Scientist: What is the starting design, and how does it sit on its target?

Colleague: It is a nanobody against a bifunctional inhibitor/plant lipid transfer protein/seed storage helical domain-containing protein from the Andropogoneae grasses.

Scientist: Here is the target: MMYTKVILRLMAFSLVFSMLVTHQACGEEDCYEDKEAVKSRCKKSINIVGNFVEPTAKCCEKVRASNMACICRKITAKEQLLVLSVVKLVQVARKCGNPVAAGSKCGIWTIPPAVGAQA

And the starting nanobody, numbered sequentially along the chain: EVQLVESGGGVVQPGGSLRLSCVASRIIVSLAVMAWYRQTPGNQRDWLATILPSGKTYYADSVKGRFTVSRDNAKNTVYLQMNSLRPEDTALYYCRDPLGDYWGQGTLVTVSS

This is the structural model for those sequences.
């Protein structure tokens, strides 16, 4: 009797956790890990400080394997102010052969036609 | 459109000091990443210093200890204090908003005996 109630409560907690994870997984979570990897591998080329540095082969490998438009939509205001230059990020995407479309946003910045890919 | 106007350039002897000013419009300097660059003829613009919205500052090795970037939020102005100036500091100095890719017109600094 008591074991049955405990088991039902444990199963209910597990079910609630599964539903919460599934609910939170809705949307554009697919590129979050890619965003963090691009931030890490391309750090020198997208640094908010200093001269532009040409992207390395490791940076470009990750950029080509990533949905850069999705990454641009996931750039937070804090990241754009403190960590990375969205202008440099879009330039890196272009130099790596995976440009982001002109007219779309990267963070709060709208990509001009001269910088982005034509749709 | 963002406008950046540099001033304070001039002629100074080696070892001297100058303070450059960059007055901004249509951008709030306290909420922006602001930077100083310089350029000599035939060369690309070279980064010198950056000030973040937090007030954190960064410097190129060539100017670290001699140059100080600061801002006056009430005047919407960014400063570059240049001390212990050398002949190789002779250049056209630019203020920049790297996030919006905006440049000022530049102010000329000449360091010569």
């Amino acid at each position: 009797m008591m074991y049955t109630k405990v088991i039902l409560r444990l199963m209910a907690f597990s079910l609630v956790f599964s539903m919460l994870v599934t609910h939170q997984a809705c949307g554009e979570e697919d590129c979050y890990e890619d965003k963090e990897a691009v931030k890490s591998r391309c750090k020198k080329s997208i640094n908010i400080v200093g001269n532009f540095v040409e992207p390395t082969a490791k940076c470009c490998e990750k950029v080509r394997a990533s949905n850069m438009a999705c990454i641009c939509r996931k750039i937070t205001a804090k990241e754009q102010l403190l960590v990375l230059s969205v202008v440099k990020l879009v330039q890196v995407a272009r130099k790596c052969g995976n440009p982001v479309a002109a007219g779309s946003k990267c963070g709060i910045w709208t990509i001009p036609p001269a910088v982005g890919a034509q749709a | 459109e963002v406008q950046l106007v540099e001033s304070g350039g001039g002629v100074v002897q080696p070892g001297g000091s100058l303070r450059l000013s960059c007055v901004a419009s249509r951008i709030i300097v306290s909420l922006a990443v602001m930077a100083w660059y310089r350029q000599t003829p035939g060369n690309q613009r070279d980064w010198l210093a950056t000030i973040l919205p937090s007030g954190k500052t960064y410097y190129a090795d060539s100017v670290k200890g001699r140059f100080t970037v600061s801002r006056d939020n009430a005047k919407n102005t960014v400063y570059l204090q240049m001390n212990s100036l050398r002949p190789e500091d002779t250049a056209l100095y630019y203020c920049r908003d790297p996030l919006g890719d905006y440049w000022g017109q530049g102010t000329l600094v000449t360091v010569s005996s």

Colleague: Every structure and outcome here is computed, and none is measured. The nanobody grips the target loop from I48 to N51. Its V33 in CDR1 lies against I48, while T50 and Y58 in CDR2 meet V49. In the framework, W47 covers V49, G50 and N51, and both D46 and the W47 backbone hydrogen-bond to N51.

Scientist: The first trial is P98V, in CDR3. What happens?

Colleague: It is predicted to bind far more tightly and becomes the running best. The proline grazes the target's S85 and V87, and the valine grazes I48 and V87. Such faint contacts hardly explain the gain. Removing proline's ring may let CDR3 settle into a better shape.

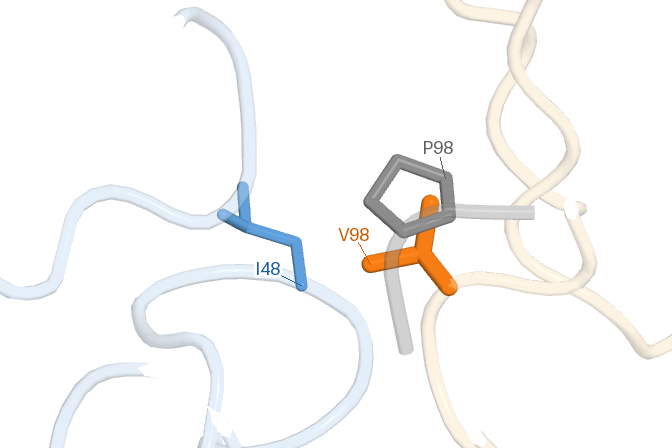
P98V near target I48, with the old side chain gray, the new one orange and target residues blue. Throughout, dashed lines are the polar contacts of just the one model drawn; a bond that most other predictions lack is treated as absent in the text.

Scientist: What about T50I, in CDR2?

Colleague: Predicted affinity is much lower. Threonine rests against the target's V49, whereas with isoleucine the nanobody cannot be placed reliably. A hydrophobic neighbor might seem to invite isoleucine, but there may be too little room.

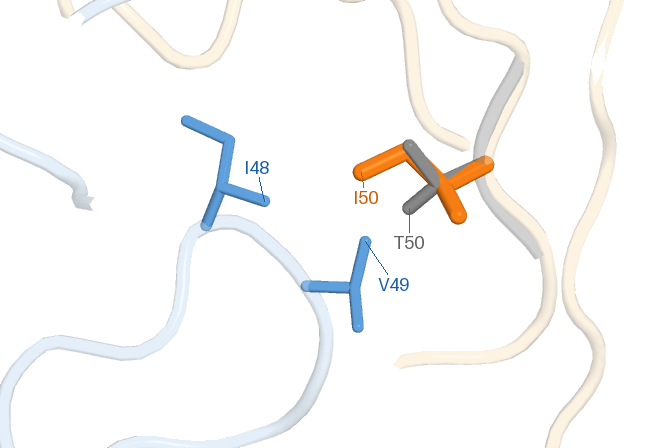
T50I laid onto the earlier design's pose, with target I48 and V49.

Scientist: And G100L, in CDR3?

Colleague: That is superior by the score and joins the running best. Glycine offers only a backbone hydrogen bond to the target's W109. Leucine keeps it and adds contact with I108, probably burying hydrophobic surface that glycine leaves open.

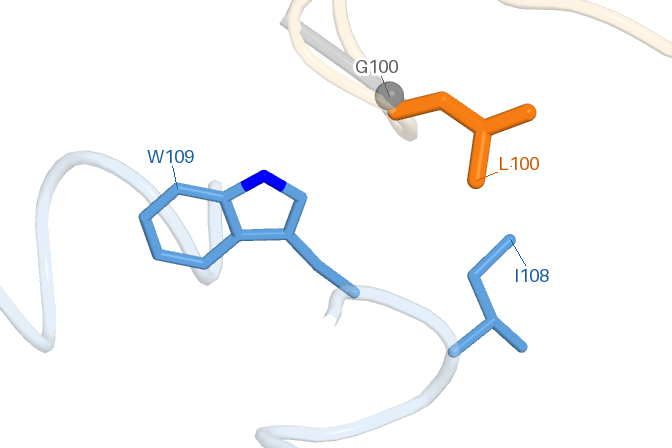
G100L with target I108 and W109.

Scientist: How does D101S fare, next door?

Colleague: It is predicted to bind more weakly. Aspartate lies against the target's V87 and W109, and serine retains only V87. Losing the tryptophan contact may contribute.

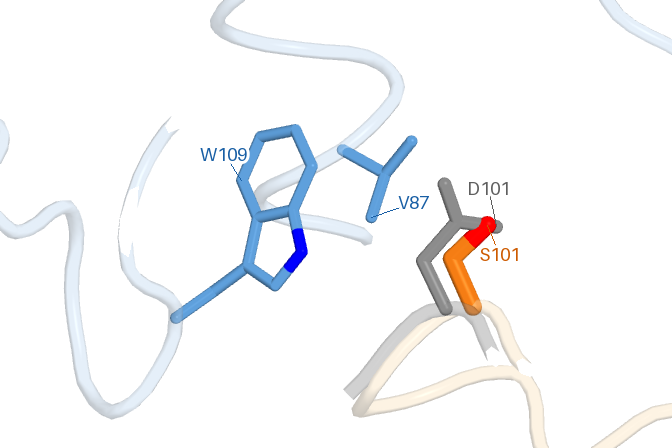
D101S with target V87 and W109.

Scientist: Suppose Y58L, R96Q and L100D come together.

Colleague: The combination is predicted to be severely damaging, and no dependable binding mode emerges. Beforehand, Y58 meets the target's V49, R96 in CDR3 brushes V87, and L100 covers I108. A charge beside I108 seems unfavorable, but the edits cannot be judged separately.

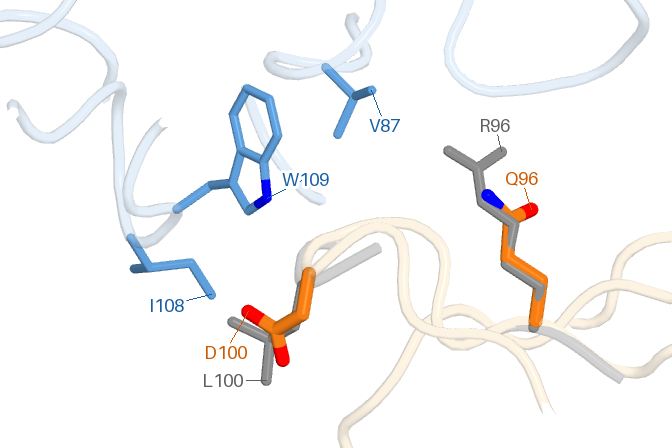
L100D and R96Q laid onto the earlier design's pose, with target V87, I108 and W109.

Scientist: What of I28D and V29L in CDR1, with L100K?

Colleague: Predicted affinity falls. Neither CDR1 position holds a lasting target contact, before or after. Lysine only skims the target's I108 and W109, without leucine's backbone hydrogen bond. That makes L100K the likeliest cause, though it is not isolated.

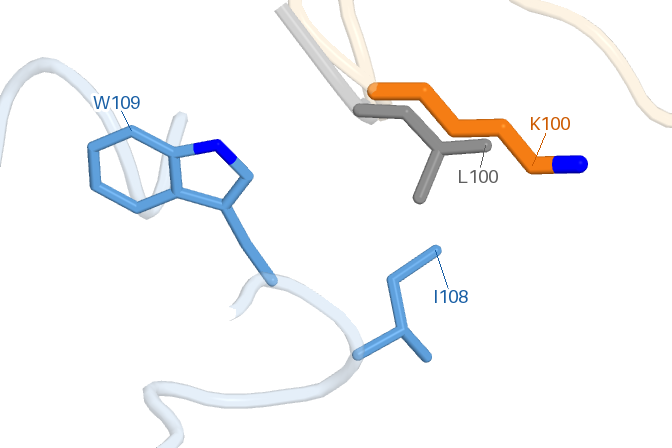
L100K with target I108 and W109.

Scientist: And I28D with V33I and L100F?

Colleague: These are predicted to be tolerated, with no real change, so the running best stays. Position 28 remains off the interface. V33 now only brushes the target's I48 and L81, while isoleucine sits firmly against L81. Phenylalanine preserves both the I108 contact and the W109 backbone bond, suggesting that another hydrophobic side chain can serve at 100.

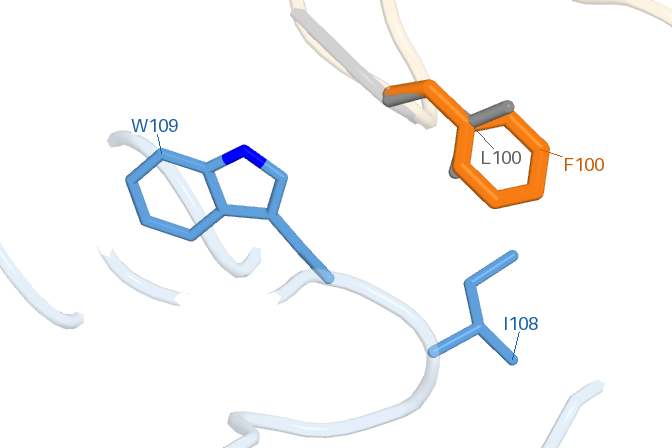
L100F with target I108 and W109.

Scientist: How about L31G in CDR1, Y58V in CDR2 and L99I in CDR3?

Colleague: The design is about level by the score, and the edits are not kept. Position 31 grazes the target's L81 either way, and valine at 58 still meets V49. Isoleucine at 99 keeps leucine's contacts with Q80 and I108 and adds L81. The interface seems largely preserved, though opposing effects could cancel.

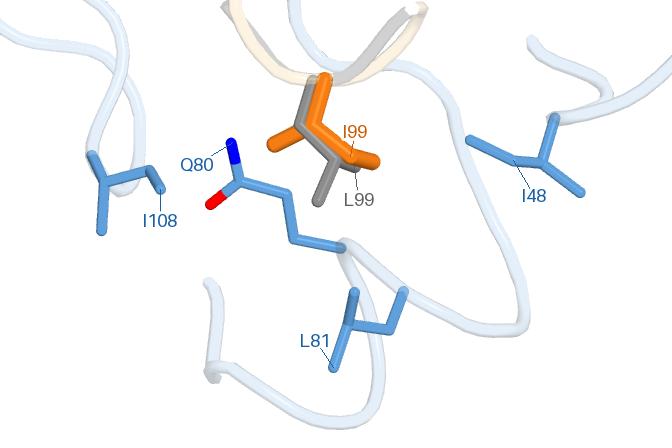
L99I with target I48, Q80, L81 and I108.

Scientist: What does L99W do alone?

Colleague: It is inferior by the score. Tryptophan also keeps the target's Q80 and I108 and adds L81, so the contacts do not explain the drop. Its large, rigid ring may fit awkwardly between them.

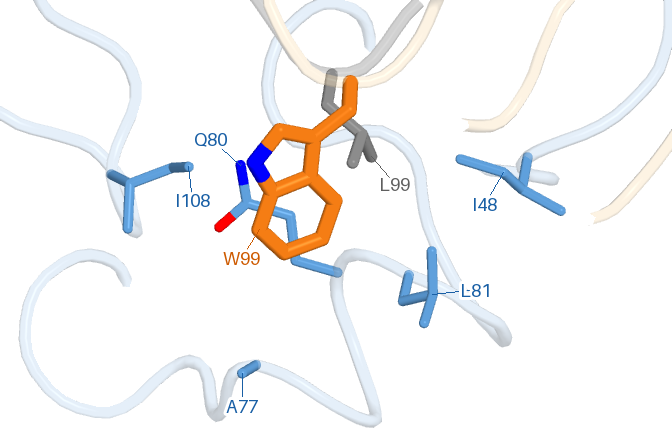
L99W with target I48, A77, Q80, L81 and I108.

Scientist: What comes of V33W, T50F and L100M?

Colleague: That design is predicted to bind far more weakly. The old residues lie by the target's I48 and L81, V49, and I108 respectively, but the variant has no trustworthy placement. Aromatic rings at 33 and 50 could crowd the I48–V49 loop, although no single edit can be blamed.

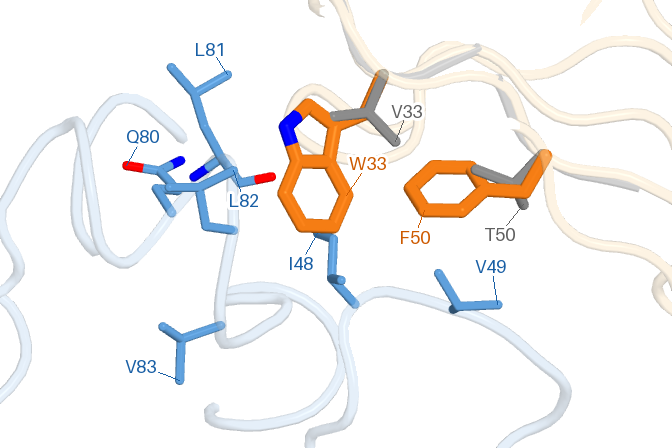
V33W and T50F laid onto the earlier design's pose, with target I48, V49, Q80, L81, L82 and V83.

Scientist: And D101W?

Colleague: Predicted affinity is far lower. Tryptophan keeps aspartate's partners, the target's V87 and W109, and also reaches Q91 and V115. Meanwhile the nanobody's L100 loses I108, so the new contacts may come at the price of displacing CDR3.

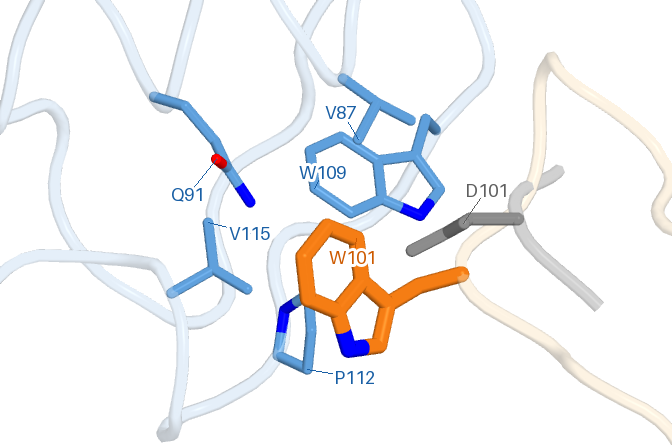
D101W with target V87, Q91, W109, P112 and V115.

Scientist: What about D101E, which keeps the charge?

Colleague: It is predicted to be strongly damaging. Glutamate meets the target's V87 and W109 just as aspartate does, so the contacts give no explanation. Charge alone seems insufficient, and the extra methylene may misplace the carboxylate.

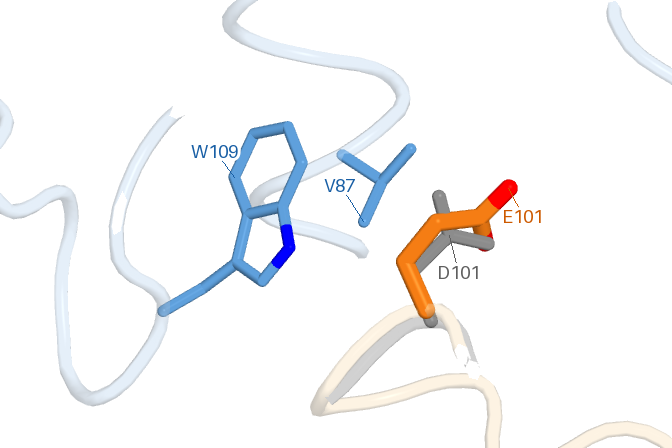
D101E with target V87 and W109.

Scientist: How does L99Y compare with the running best?

Colleague: It is far inferior by the score. Tyrosine lies against the target's Q80 and L81 and hydrogen-bonds to their backbone, but gives up leucine's contact with I108. As with tryptophan, the ring may be hard to accommodate, and new hydrogen bonds do not rescue it.

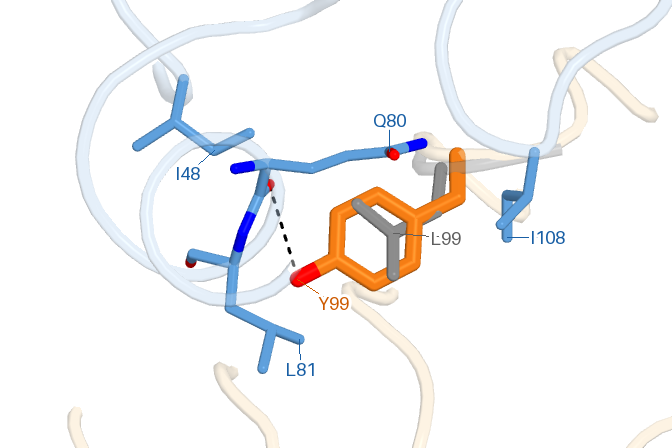
L99Y with target I48, Q80, L81 and I108.

Scientist: And R96F by itself?

Colleague: The variant is predicted to bind much more weakly. Arginine only brushes the target's V87, and phenylalanine makes no lasting contact. Yet the nanobody's L100 again loses I108, which suggests that R96 helps hold CDR3 in position.

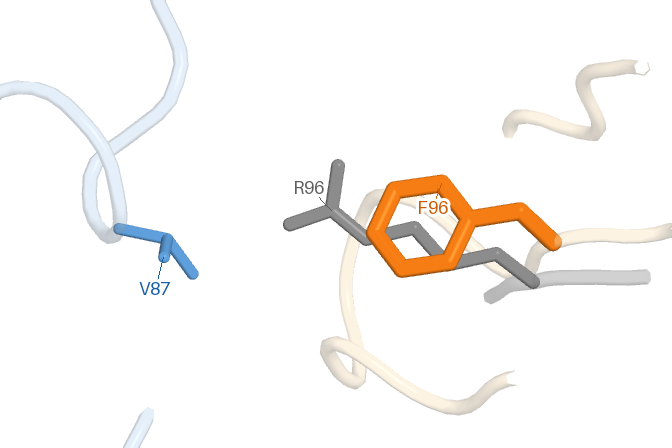
R96F with target V87.

Scientist: What happens with V33I, L52F in CDR2, and L99Q?

Colleague: Together they are predicted to be advantageous, and all enter the running best. Isoleucine at 33 firms up the light contacts with the target's I48 and L81. Position 52 goes from grazing L81 to resting against I48 and V49, a hydrophobic surface suited to phenylalanine. Glutamine at 99 leaves I108, stays against Q80, and hydrogen-bonds to the backbone of Q80, L84 and V86. Its flexible arm may bring an amide to places the rings cannot reach. Each change is plausible, but the credit belongs to the set.

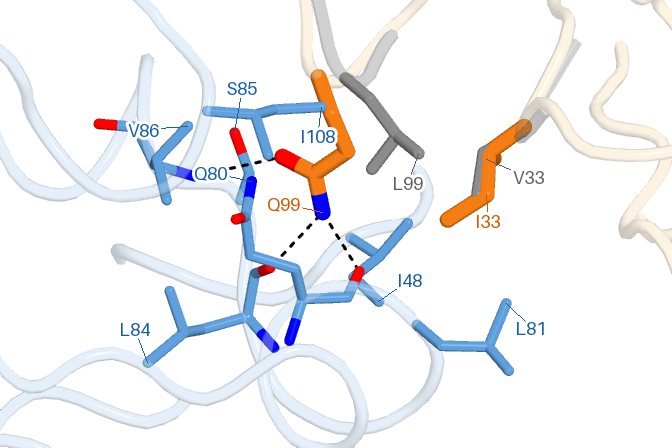
L99Q and V33I with target I48, Q80, L81, L84, S85, V86 and I108.

Scientist: From there, what do I33K, Y58K and D101Q do?

Colleague: Predicted affinity drops sharply, and the binding mode becomes uncertain. The old residues meet the target's I48 and L81, V49, and V87 and W109 respectively. Lysines beside hydrophobic surfaces could be costly, as could losing the aspartate, but their shares are unknown.

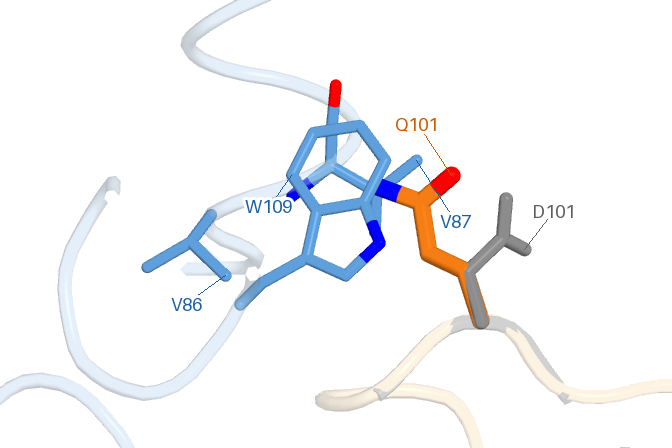
D101Q laid onto the earlier design's pose, with target V86, V87 and W109.

Scientist: What about D101G?

Colleague: It is predicted to bind far more weakly. Aspartate's firm contacts with the target's V87 and W109 fade to a light touch. Glycine has no side chain to fill that space and may also loosen the loop.

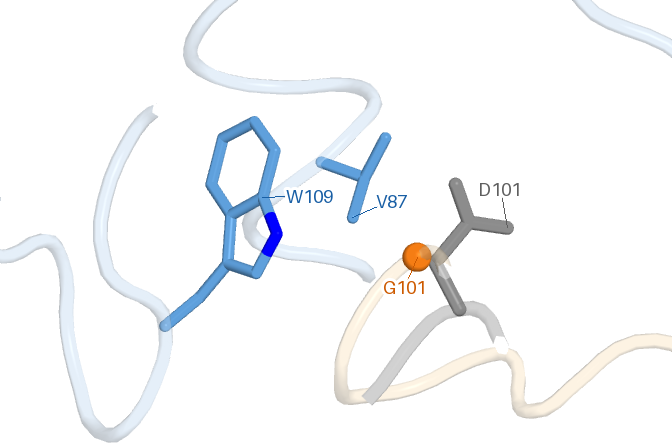
D101G with target V87 and W109.

Scientist: And D101V?

Colleague: That is markedly inferior by the score. Valine keeps the target's V87 and W109 and adds V115, but the nanobody's L100 loses I108. Since smaller, longer and hydrophobic replacements all fare worse, aspartate's particular length and charge may together support the shape of CDR3.

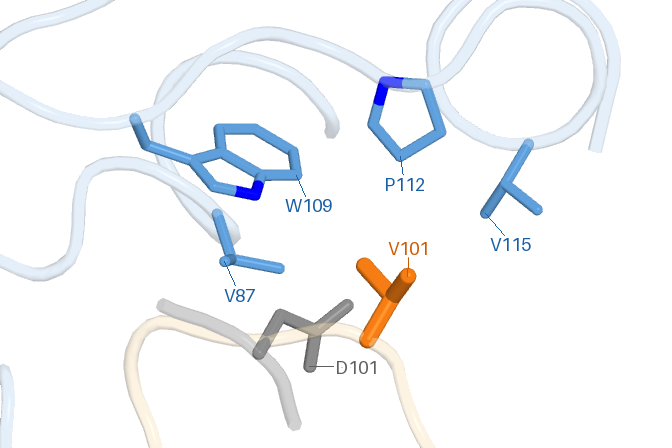
D101V with target V87, W109, P112 and V115.

Scientist: How does I33W fare?

Colleague: It is predicted to be highly damaging. Tryptophan retains the target's I48 and L81, adds Q80, and hydrogen-bonds to the L81 backbone. Those contacts do not account for the loss, though the bulk may strain the surrounding fit.

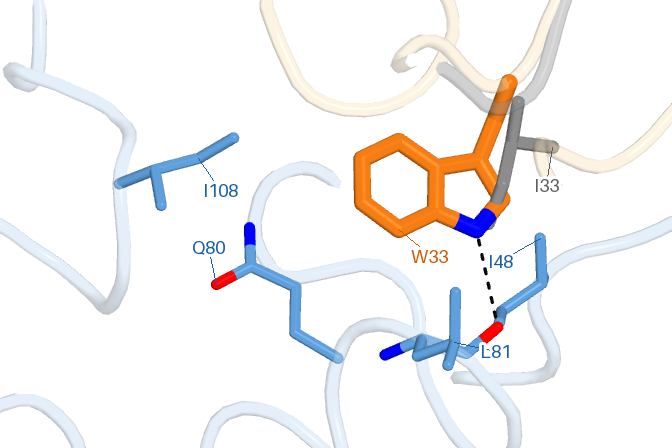
I33W with target I48, Q80, L81 and I108.

Scientist: Which design is best overall?

Colleague: The one carrying V33I, L52F, P98V, L99Q and G100L. It is predicted to bind far more tightly than the start, with a confidently modelled interface. Its sequence is: EVQLVESGGGVVQPGGSLRLSCVASRIIVSLAIMAWYRQTPGNQRDWLATIFPSGKTYYADSVKGRFTVSRDNAKNTVYLQMNSLRPEDTALYYCRDVQLDYWGQGTLVTVSS

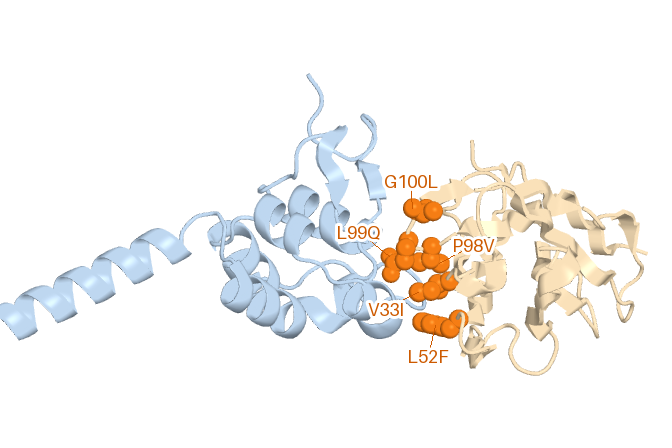
The whole final complex, with the target pale blue, the binder pale orange and side chains that differ from the start as orange spheres.

Scientist: So what does this target want from a binder?

Colleague: The predictions favor close-fitting, mostly hydrophobic cover for its I48, V49 and L81. The nanobody supplies this through I33, W47, a small T50, F52, P53 and Y58, while D46 and the W47 backbone hydrogen-bond to the target's N51.

In CDR3, they favor valine over proline at 98 and a hydrophobic residue such as leucine at 100, against the target's I108. Aspartate is preferred at 101, beside V87 and W109, and R96 is worth keeping despite its slight contact. Glutamine at 99 reaches the target backbone at Q80, L84 and V86, though it is supported only in combination with I33 and F52.

They disfavor tryptophan at 33, large aromatics at 99, extra bulk at 50, every replacement tried at 101, and probably charge at 100. Added contacts are no guarantee of higher predicted affinity, especially when they cost L100 its hold on the target's I108.